Side-chain substitutions in a nanobody directed at a four-helix bundle protein

The target is a four-helix bundle protein from Candidatus Falkowbacteria, possibly one domain of a larger chain. Its site is a helical surface bearing aromatic, aliphatic and charged side chains. All structures and effects described here are computed, and none rests on a binding measurement.

Target sequence: MREERQQVNKKFMEQKEEKGHEKMIVWKSIEELDEIVREIPRKIPNHKHKMIDQLESSNDSTAANFVEGYYSGSLGEYIKFLKYSRRSCAEVFVRGRRVFNYGYIDKELFDRFEDRCIKTGYLIDQTRKSLEEKQARER

Starting nanobody sequence: EVQLVESGGGLVQAGGSLRLFCAASGFTSEDNIDAWLRQAPGKRREWVALILGPHFRRYADSVKDRFTISRDNAKNTVSLQMNSLKPEDTAIYFCARPIVDGNELWGQGTQVTVSS

Folding the sequences together gives this model.
């Protein structure tokens, strides 16, 4: 009786800590991607306005859509904005790869950028999938 | 145990400025996510601004270029400088912090009223 109640409480605390860790990982990954992306426009020739604008805009949209979804107060809206954020993250990757292919950034910077894009996209997708499972249960 | 307390609200005329403060007691880290939200009468609570780390700051479109979020780690405070205030900025303003266990800490709120 007592051991069973204590075991249930322990599992509850472990579950809460795991979910908190996942939130912090996604937020940190978006922030880390933003830090890496901030290095890239400095390497692009100033007259390449469209290249710079497209990269910066897609990076801003990745973060903005995630934050707006997180604070929307609605499960359906959160899922919707996560889809927008994921799409923007994929665009960030395409735009950064183009910068690398033009020779404006070296392979070390591109490898850091690519790794963070993949990780950030994965984390956004896992968050969306978890919320879609929650939505299906609540229907 | 961390607690959040908002202050700095009040009555101000349109076009004016206010600075809100969020004092955190207990542990504070630059890795913390700190946010400002607001709720006007009869409306849903909406996100206003967010800060994480040294460079990550984001704002709702409705307040962009008018509001500035800042953090002072030495004083364990987060602030919101609000310029060019409009009557539609009238709301109770809350600071919030996601925490490791998956919950969020919320302050009790501070009233901002902007008269036309």
């Amino acid at each position: 009786m007592r051991e069973e109640r204590q075991q249930v409480n322990k599992k509850f605390m472990e579950q809460k800590e795991e979910k908190g860790h996942e939130k912090m990982i996604v937020w940190k990954s978006i922030e880390e991607l933003d830090e890496i992306v901030r290095e890239i426009p400095r390497k692009i020739p100033n007259h390449k306005h469209k290249m710079i604008d497209q990269l910066e805009s897609s990076n801003d949209s990745t973060a903005a859509n995630f934050v707006e979804g997180y604070y929307s107060g609605s499960l359906g809206e959160y899922i919707k904005f996560l889809k927008y954020s994921r799409r923007s993250c994929a665009e960030v990757f395409v735009r950064g790869r183009r910068v690398f292919n033009y020779g404006y950034i070296d392979k070390e910077l591109f490898d850091r950028f690519e790794d963070r894009c993949i990780k950030t996209g994965y984390l956004i997708d896992q968050t969306r999938k978890s919320l879609e499972e929650k939505q299906a249960r609540e229907r | 145990e961390v607690q959040l307390v908002e202050s700095g609200g009040g009555l101000v005329q349109a076009g004016g400025s206010l600075r809100l403060f969020c004092a955190a007691s207990g542990f504070t880290s630059e890795d913390n996510i700190d946010a400002w939200l607001r709720q006007a009468p009869g409306k849903r609570r909406e996100w206003v601004a967010l800060i994480l780390g040294p460079h990550f700051r984001r704002y709702a479109d409705s307040v962009k270029d008018r509001f500035t979020i800042s953090r002072d780690n030495a004083k364990n405070t987060v602030s919101l400088q609000m310029n060019s205030l409009k009557p539609e900025d009238t709301a109770i303003y809350f600071c919030a912090r996601p925490i490791v266990d998956g919950n969020e800490l919320w302050g009790q709120g501070t009233q901002v009223t902007v008269s036309s």

Residues are numbered sequentially along each chain, without an antibody numbering scheme. The site runs from target Gly20 to Arg38 and from Asp60 to Tyr71. Each candidate is built on the best design so far, initially the starting nanobody, and compared with it.

It would seem from the prediction that Leu52Pro+Val100Thr+Asn103Thr leaves affinity for the target far lower. In CDR2, Leu52 rests against target Trp27 and Glu31, whereas CDR3 residues Val100 and Asn103 only graze the site. The variant has no reliable pose. Proline may distort CDR2, but its effect cannot be separated from those of the threonines.

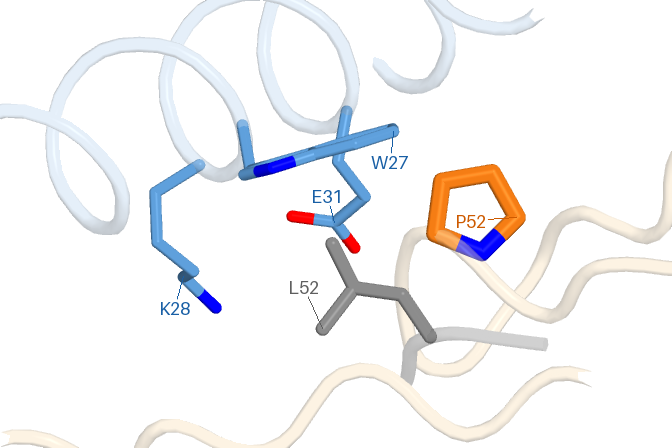
Leu52Pro, laid onto the earlier pose near target Trp27, Lys28 and Glu31, with the old side chain gray, the new one orange and target residues blue. In every panel, a dashed line is a polar contact in that particular model; only those that persist from model to model count as bonds in the text.

Next to the starting design, the Pro98Met variant is predicted to bind better. Pro98 in CDR3 hardly reaches target Tyr70 and Tyr71, while methionine lies against target Met24, Trp27 and Tyr70. Its long, flexible, nonpolar side chain probably fills space that proline leaves open among these residues. The substitution is carried forward.

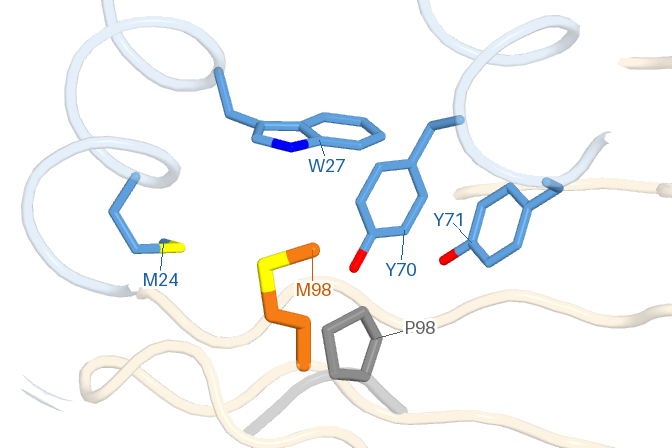
Pro98Met with target Met24, Trp27, Tyr70 and Tyr71.

When Val100Lys is applied, modelled binding strengthens. Valine at this CDR3 position brushes target Met24, and lysine makes similarly light contact with His21 and Met24. Elsewhere, binder His55 stops packing against target Glu35. These contacts do not explain the gain. Lys100 joins Met98 in the best design so far.

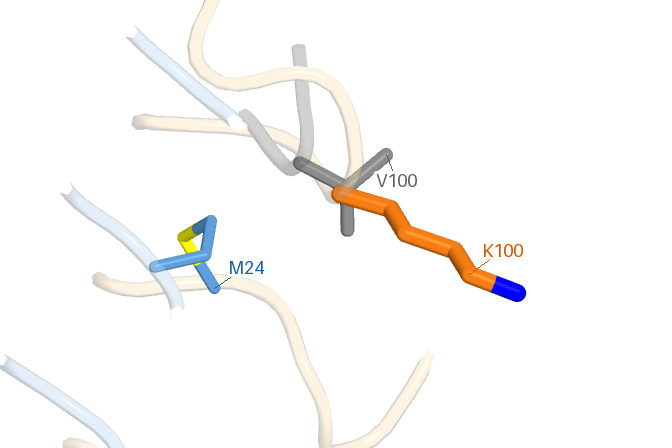
Val100Lys beside target Met24.

The predicted effect of Leu50Pro+Leu52Phe+Glu104Ala on binding is strongly unfavorable. The CDR2 leucines between them cover target Trp27, Glu31, Val67 and Tyr71. In CDR3, Glu104 forms a salt bridge with target Lys16 and a hydrogen bond with Tyr70, neither of which an alanine side chain can make. The variant cannot be placed with confidence, and any of the substitutions could be responsible.

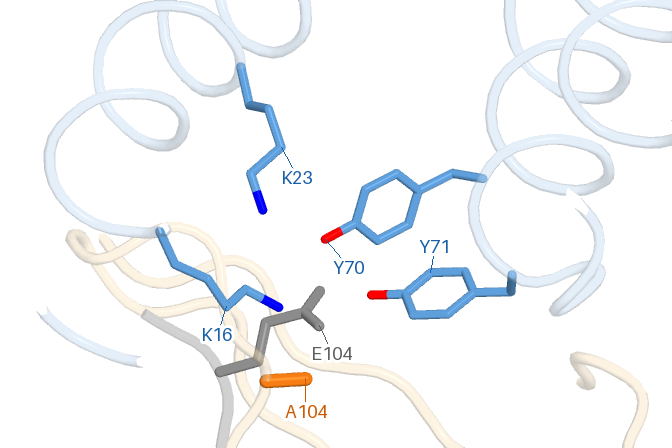
Glu104Ala, laid onto the earlier pose, with target Lys16, Lys23, Tyr70 and Tyr71.

Ile99Met+Asp101Glu+Asn103Glu would seem to leave predicted affinity lower. All three original CDR3 residues touch the target only lightly. The variant adopts a different pose, in which Met99 makes a backbone hydrogen bond to target Trp27, Glu101 skims Met24, Trp27 and Lys28, and Glu103 skims Lys23. Neither glutamate forms a salt bridge with the nearby lysines, and the new arrangement apparently offers less than the old.

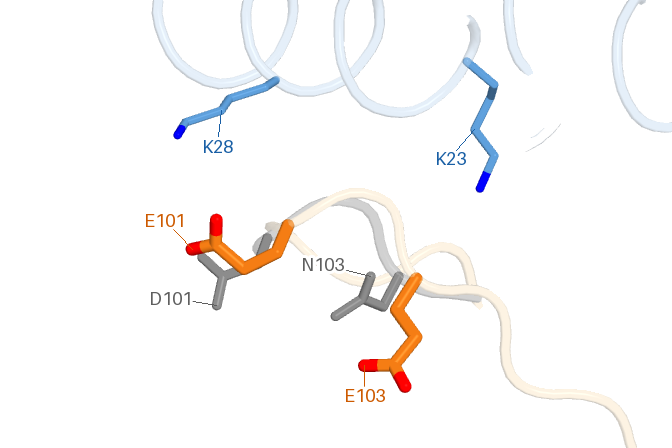
Asp101Glu and Asn103Glu near target Lys23 and Lys28, with the old binder laid onto the new pose.

Next to the best design so far, the Ala35Thr+Gly102Leu+Asn103Arg variant is expected to bind far worse. Ala35 in CDR1 sits against target Tyr71, the backbone of Gly102 in CDR3 hydrogen-bonds to Lys23, and Asn103 just reaches Glu17. No dependable pose emerges. Larger side chains at 35 or 102 may crowd these close approaches, although no single substitution is isolated.

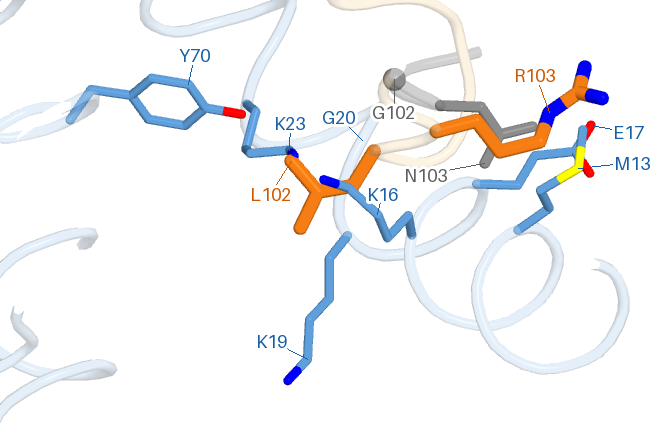
Gly102Leu and Asn103Arg, laid onto the earlier pose, with target residues including Lys16, Glu17, Gly20 and Lys23.

With Gly102Pro applied alone, predicted binding weakens greatly. The backbone hydrogen bond to target Lys23 disappears, leaving proline in faint contact with Lys19 and Gly20. Glycine permits backbone angles that other residues disfavor, so the loop may need that freedom to reach Lys23. This reading also fits the preceding candidate with leucine here.

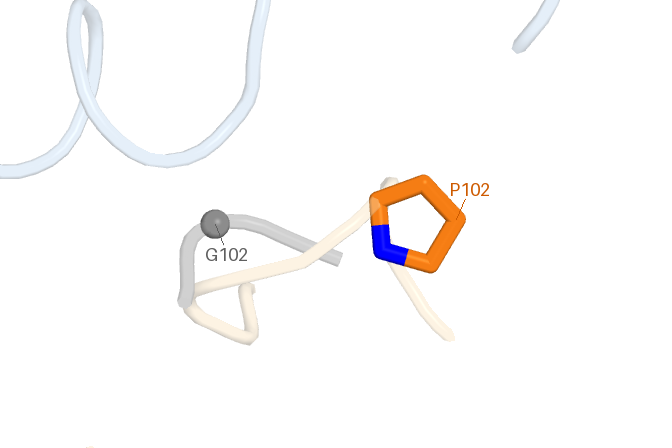
Gly102Pro, with the old binder laid onto the new pose and no target residue close enough to draw.

For Glu104Tyr, the computed effect on binding is strongly unfavorable. Glutamate lies against target Lys16 and Tyr70, pairing with the charge of the former and hydrogen-bonding to the latter. With tyrosine, the complex has no trustworthy pose. A bulky, neutral ring probably cannot reproduce the carboxylate's interactions, consistent with the earlier candidate containing Ala104.

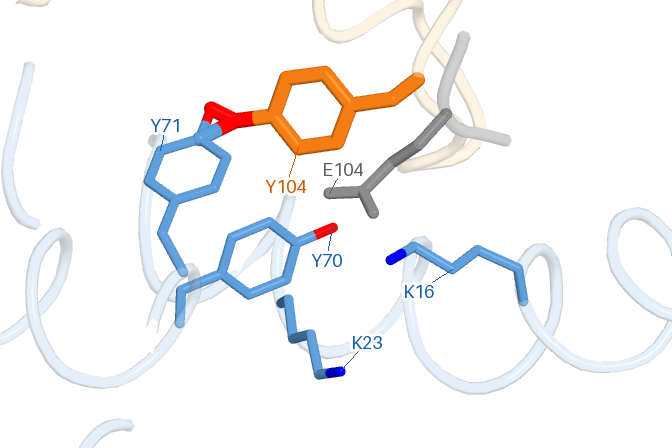
Glu104Tyr with target Lys16, Lys23, Tyr70 and Tyr71.

It would seem that Leu52Ser+Pro54Arg+Arg58Ile, all in CDR2, leaves modelled affinity higher. Ser52 replaces leucine's packing on target Trp27 and Glu31 with a hydrogen bond to Glu31. Pro54 only grazes Glu31, and Arg54 has no persistent contact. Ile58 gives up arginine's salt bridges with target Asp34 and Asp60 and instead fits against Asp60, Ala63 and Ala64. Binder Asp31 also loses its salt bridge with target Lys28.

A small hydroxyl beside an acid and a nonpolar side chain over alanines may outweigh the lost charge pairs, but the credit belongs to the set. All three are carried forward alongside Met98 and Lys100.

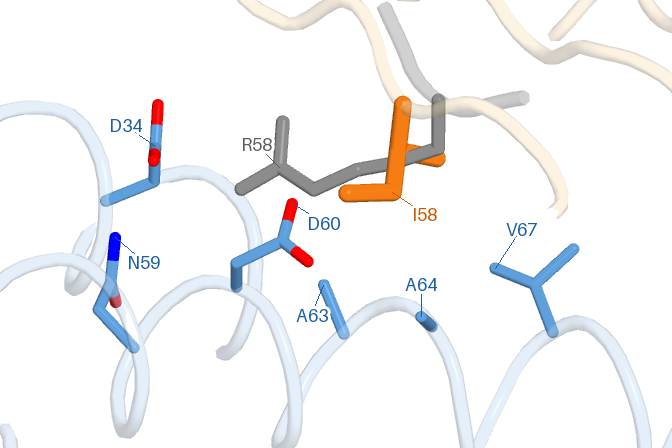
Arg58Ile with target residues including Asp34, Asp60, Ala63 and Ala64.

Compared with this new best design, the Gly53Ser variant is predicted to bind far worse. The backbone of Gly53 in CDR2 hydrogen-bonds to target Glu31, whereas serine keeps no stable contact. Binder Arg54 gains a salt bridge with target Glu35, and binder Glu104 a hydrogen bond to Tyr71. However, binder Trp47, His55 and Lys64 lose interactions with target Glu68, Arg38 and Asp60, respectively. Such scattered changes suggest that a side chain here alters how the loop sits.

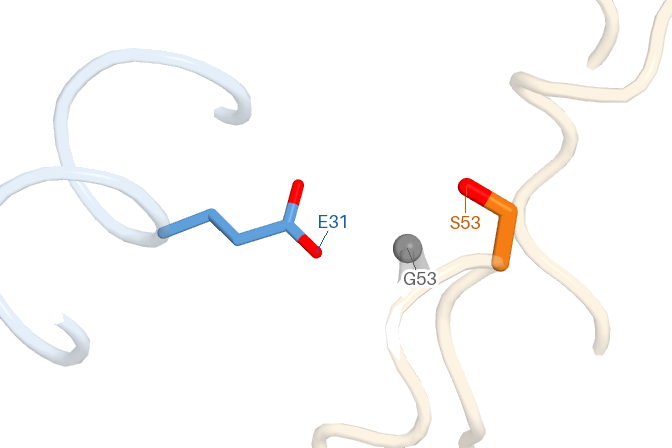
Gly53Ser beside target Glu31.

When Glu104Pro is applied, binding should weaken greatly, according to the prediction. Proline touches target Tyr70 and Tyr71 but cannot keep glutamate's hydrogen bond to Tyr70. Binder Ser52 and Phe56 gain contact with target Trp27, while the Gly102 bond to target Lys23 and the His55 packing on target Arg38 are lost. Together with the alanine and tyrosine variants, this suggests that packing cannot replace the carboxylate.

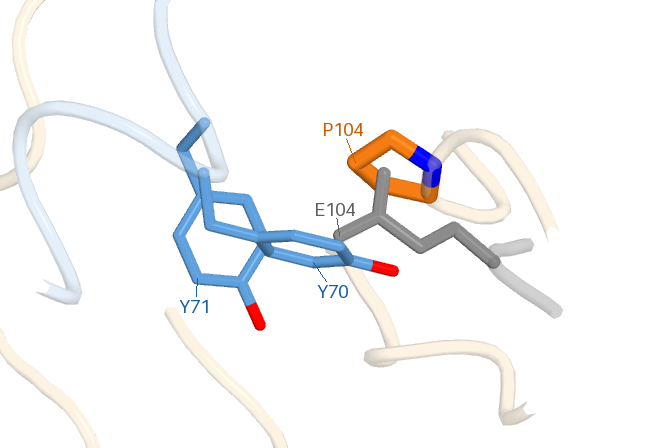
Glu104Pro with target Tyr70 and Tyr71, the old binder laid onto the new pose.

The predicted effect of Ile33Thr+Gly53Ser+Ile99Leu on binding is unfavorable. In CDR1, Thr33 keeps isoleucine's contact with target Trp27 and adds hydrogen bonds to Trp27 and Glu31, but loses Met24. Ser53 here bonds to Glu31 through both backbone and side chain, and Leu99, like isoleucine, only brushes Met24. Binder Ser52 loses its hydrogen bond to Glu31. As with Gly53Ser alone, Arg54 gains target Glu35 while His55 loses its packing on Arg38 and Lys64 its bridge to Asp60. The recurrence points to serine disturbing CDR2, though the other substitutions may contribute.

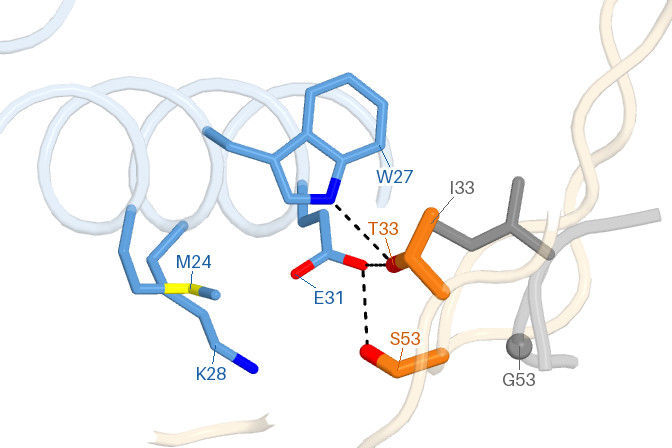
Ile33Thr and Gly53Ser with target Met24, Trp27, Lys28 and Glu31.

His55Gly would seem to leave computed affinity far lower. This CDR2 histidine lies against target Arg38 and makes a backbone hydrogen bond to it. Glycine loses both interactions and merely grazes Glu31. Binder Arg54 now rests on target Glu31, and the distant bond from Gly102 to target Lys23 is lost. The ring probably helps anchor this edge of the interface, and glycine may also loosen the loop.

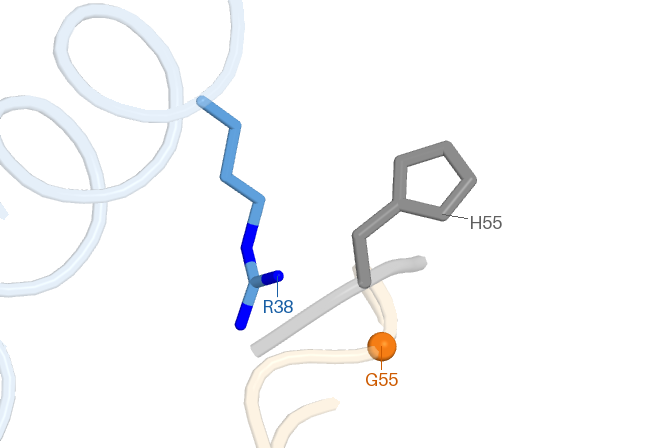
His55Gly beside target Arg38.

Next to the best design so far, the Ile99Leu variant is expected to bind about equally well. Either side chain at this CDR3 position makes only marginal contact with target Met24, so exchanging the isomers changes little. This suggests that leucine contributed little to the decline of the earlier triple variant. Ile99 is retained.

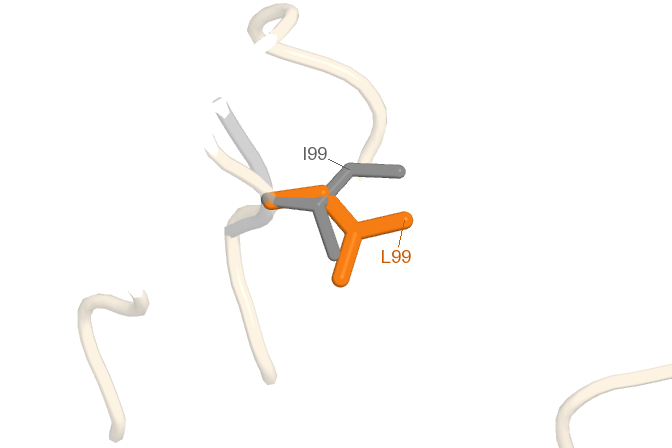
Ile99Leu, with the old binder laid onto the new pose and no target residue near enough to draw.

When Leu50Gly is applied, predicted binding weakens. Leu50 in CDR2 covers target Trp27 and Val67, whereas glycine scarcely reaches Trp27. Binder Ser52 and Phe56 pick up contact with Trp27, but Met98 loses it. Binder Gly102 also loses its bond to target Lys23, and Glu104 its packing on Tyr70. Removing leucine probably leaves a hydrophobic gap that neighboring residues only partly fill.

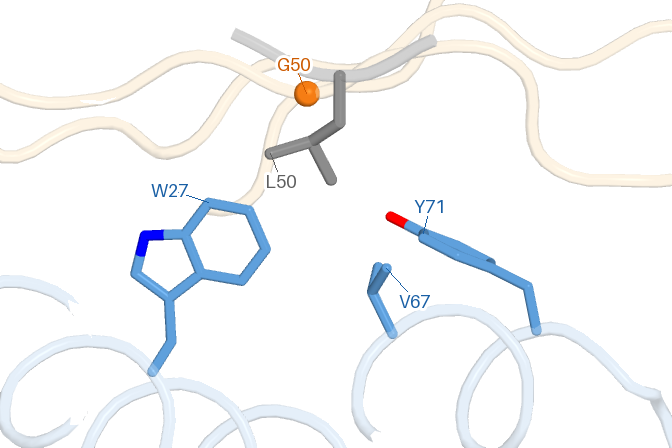
Leu50Gly with target Trp27, Val67 and Tyr71.

The best design overall is Leu52Ser+Pro54Arg+Arg58Ile+Pro98Met+Val100Lys. It is predicted to bind far better than the starting nanobody, and its interface is modelled with confidence.

Final nanobody sequence: EVQLVESGGGLVQAGGSLRLFCAASGFTSEDNIDAWLRQAPGKRREWVALISGRHFRIYADSVKDRFTISRDNAKNTVSLQMNSLKPEDTAIYFCARMIKDGNELWGQGTQVTVSS

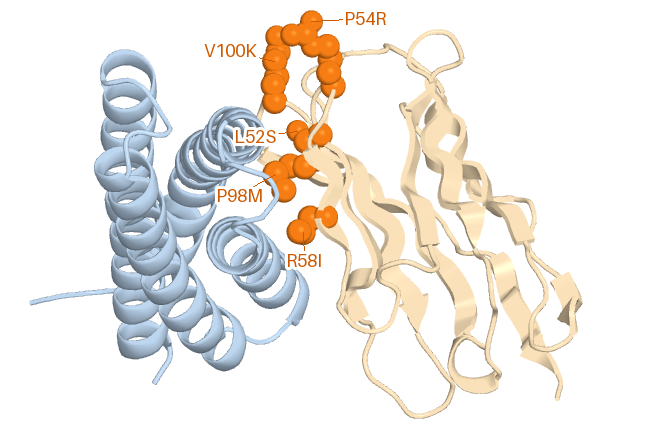
The whole final complex, with the target pale blue, the binder pale orange and side chains that differ from the start shown as orange spheres.

The predictions favor nonpolar cover over target Met24, Trp27, Val67 and Tyr70, supplied by binder Ile33, Leu50 and Met98. Binder Ala35 and framework residues Leu37, Trp47 and Trp106 surround target Tyr71, while Phe56 and Ile58 lie over target Ala63, although these positions were not tested individually. Around this core, the favored residues are glutamate at 104 for target Tyr70, histidine at 55 for Arg38, and glycines at 53 and 102, whose backbones bond to Glu31 and Lys23. Ser52, which also bonds to Glu31, is supported only together with Arg54 and Ile58. Lysine is preferred to valine at 100 for no evident reason, and position 99 accepts isoleucine or leucine.

The predictions argue against replacing either glycine, stripping the side chain from Leu50 or His55, or removing the acid at 104. Proline fares poorly in every candidate that introduces it, and added hydrogen bonds or salt bridges do not appear to compensate when the established loop contacts are disturbed.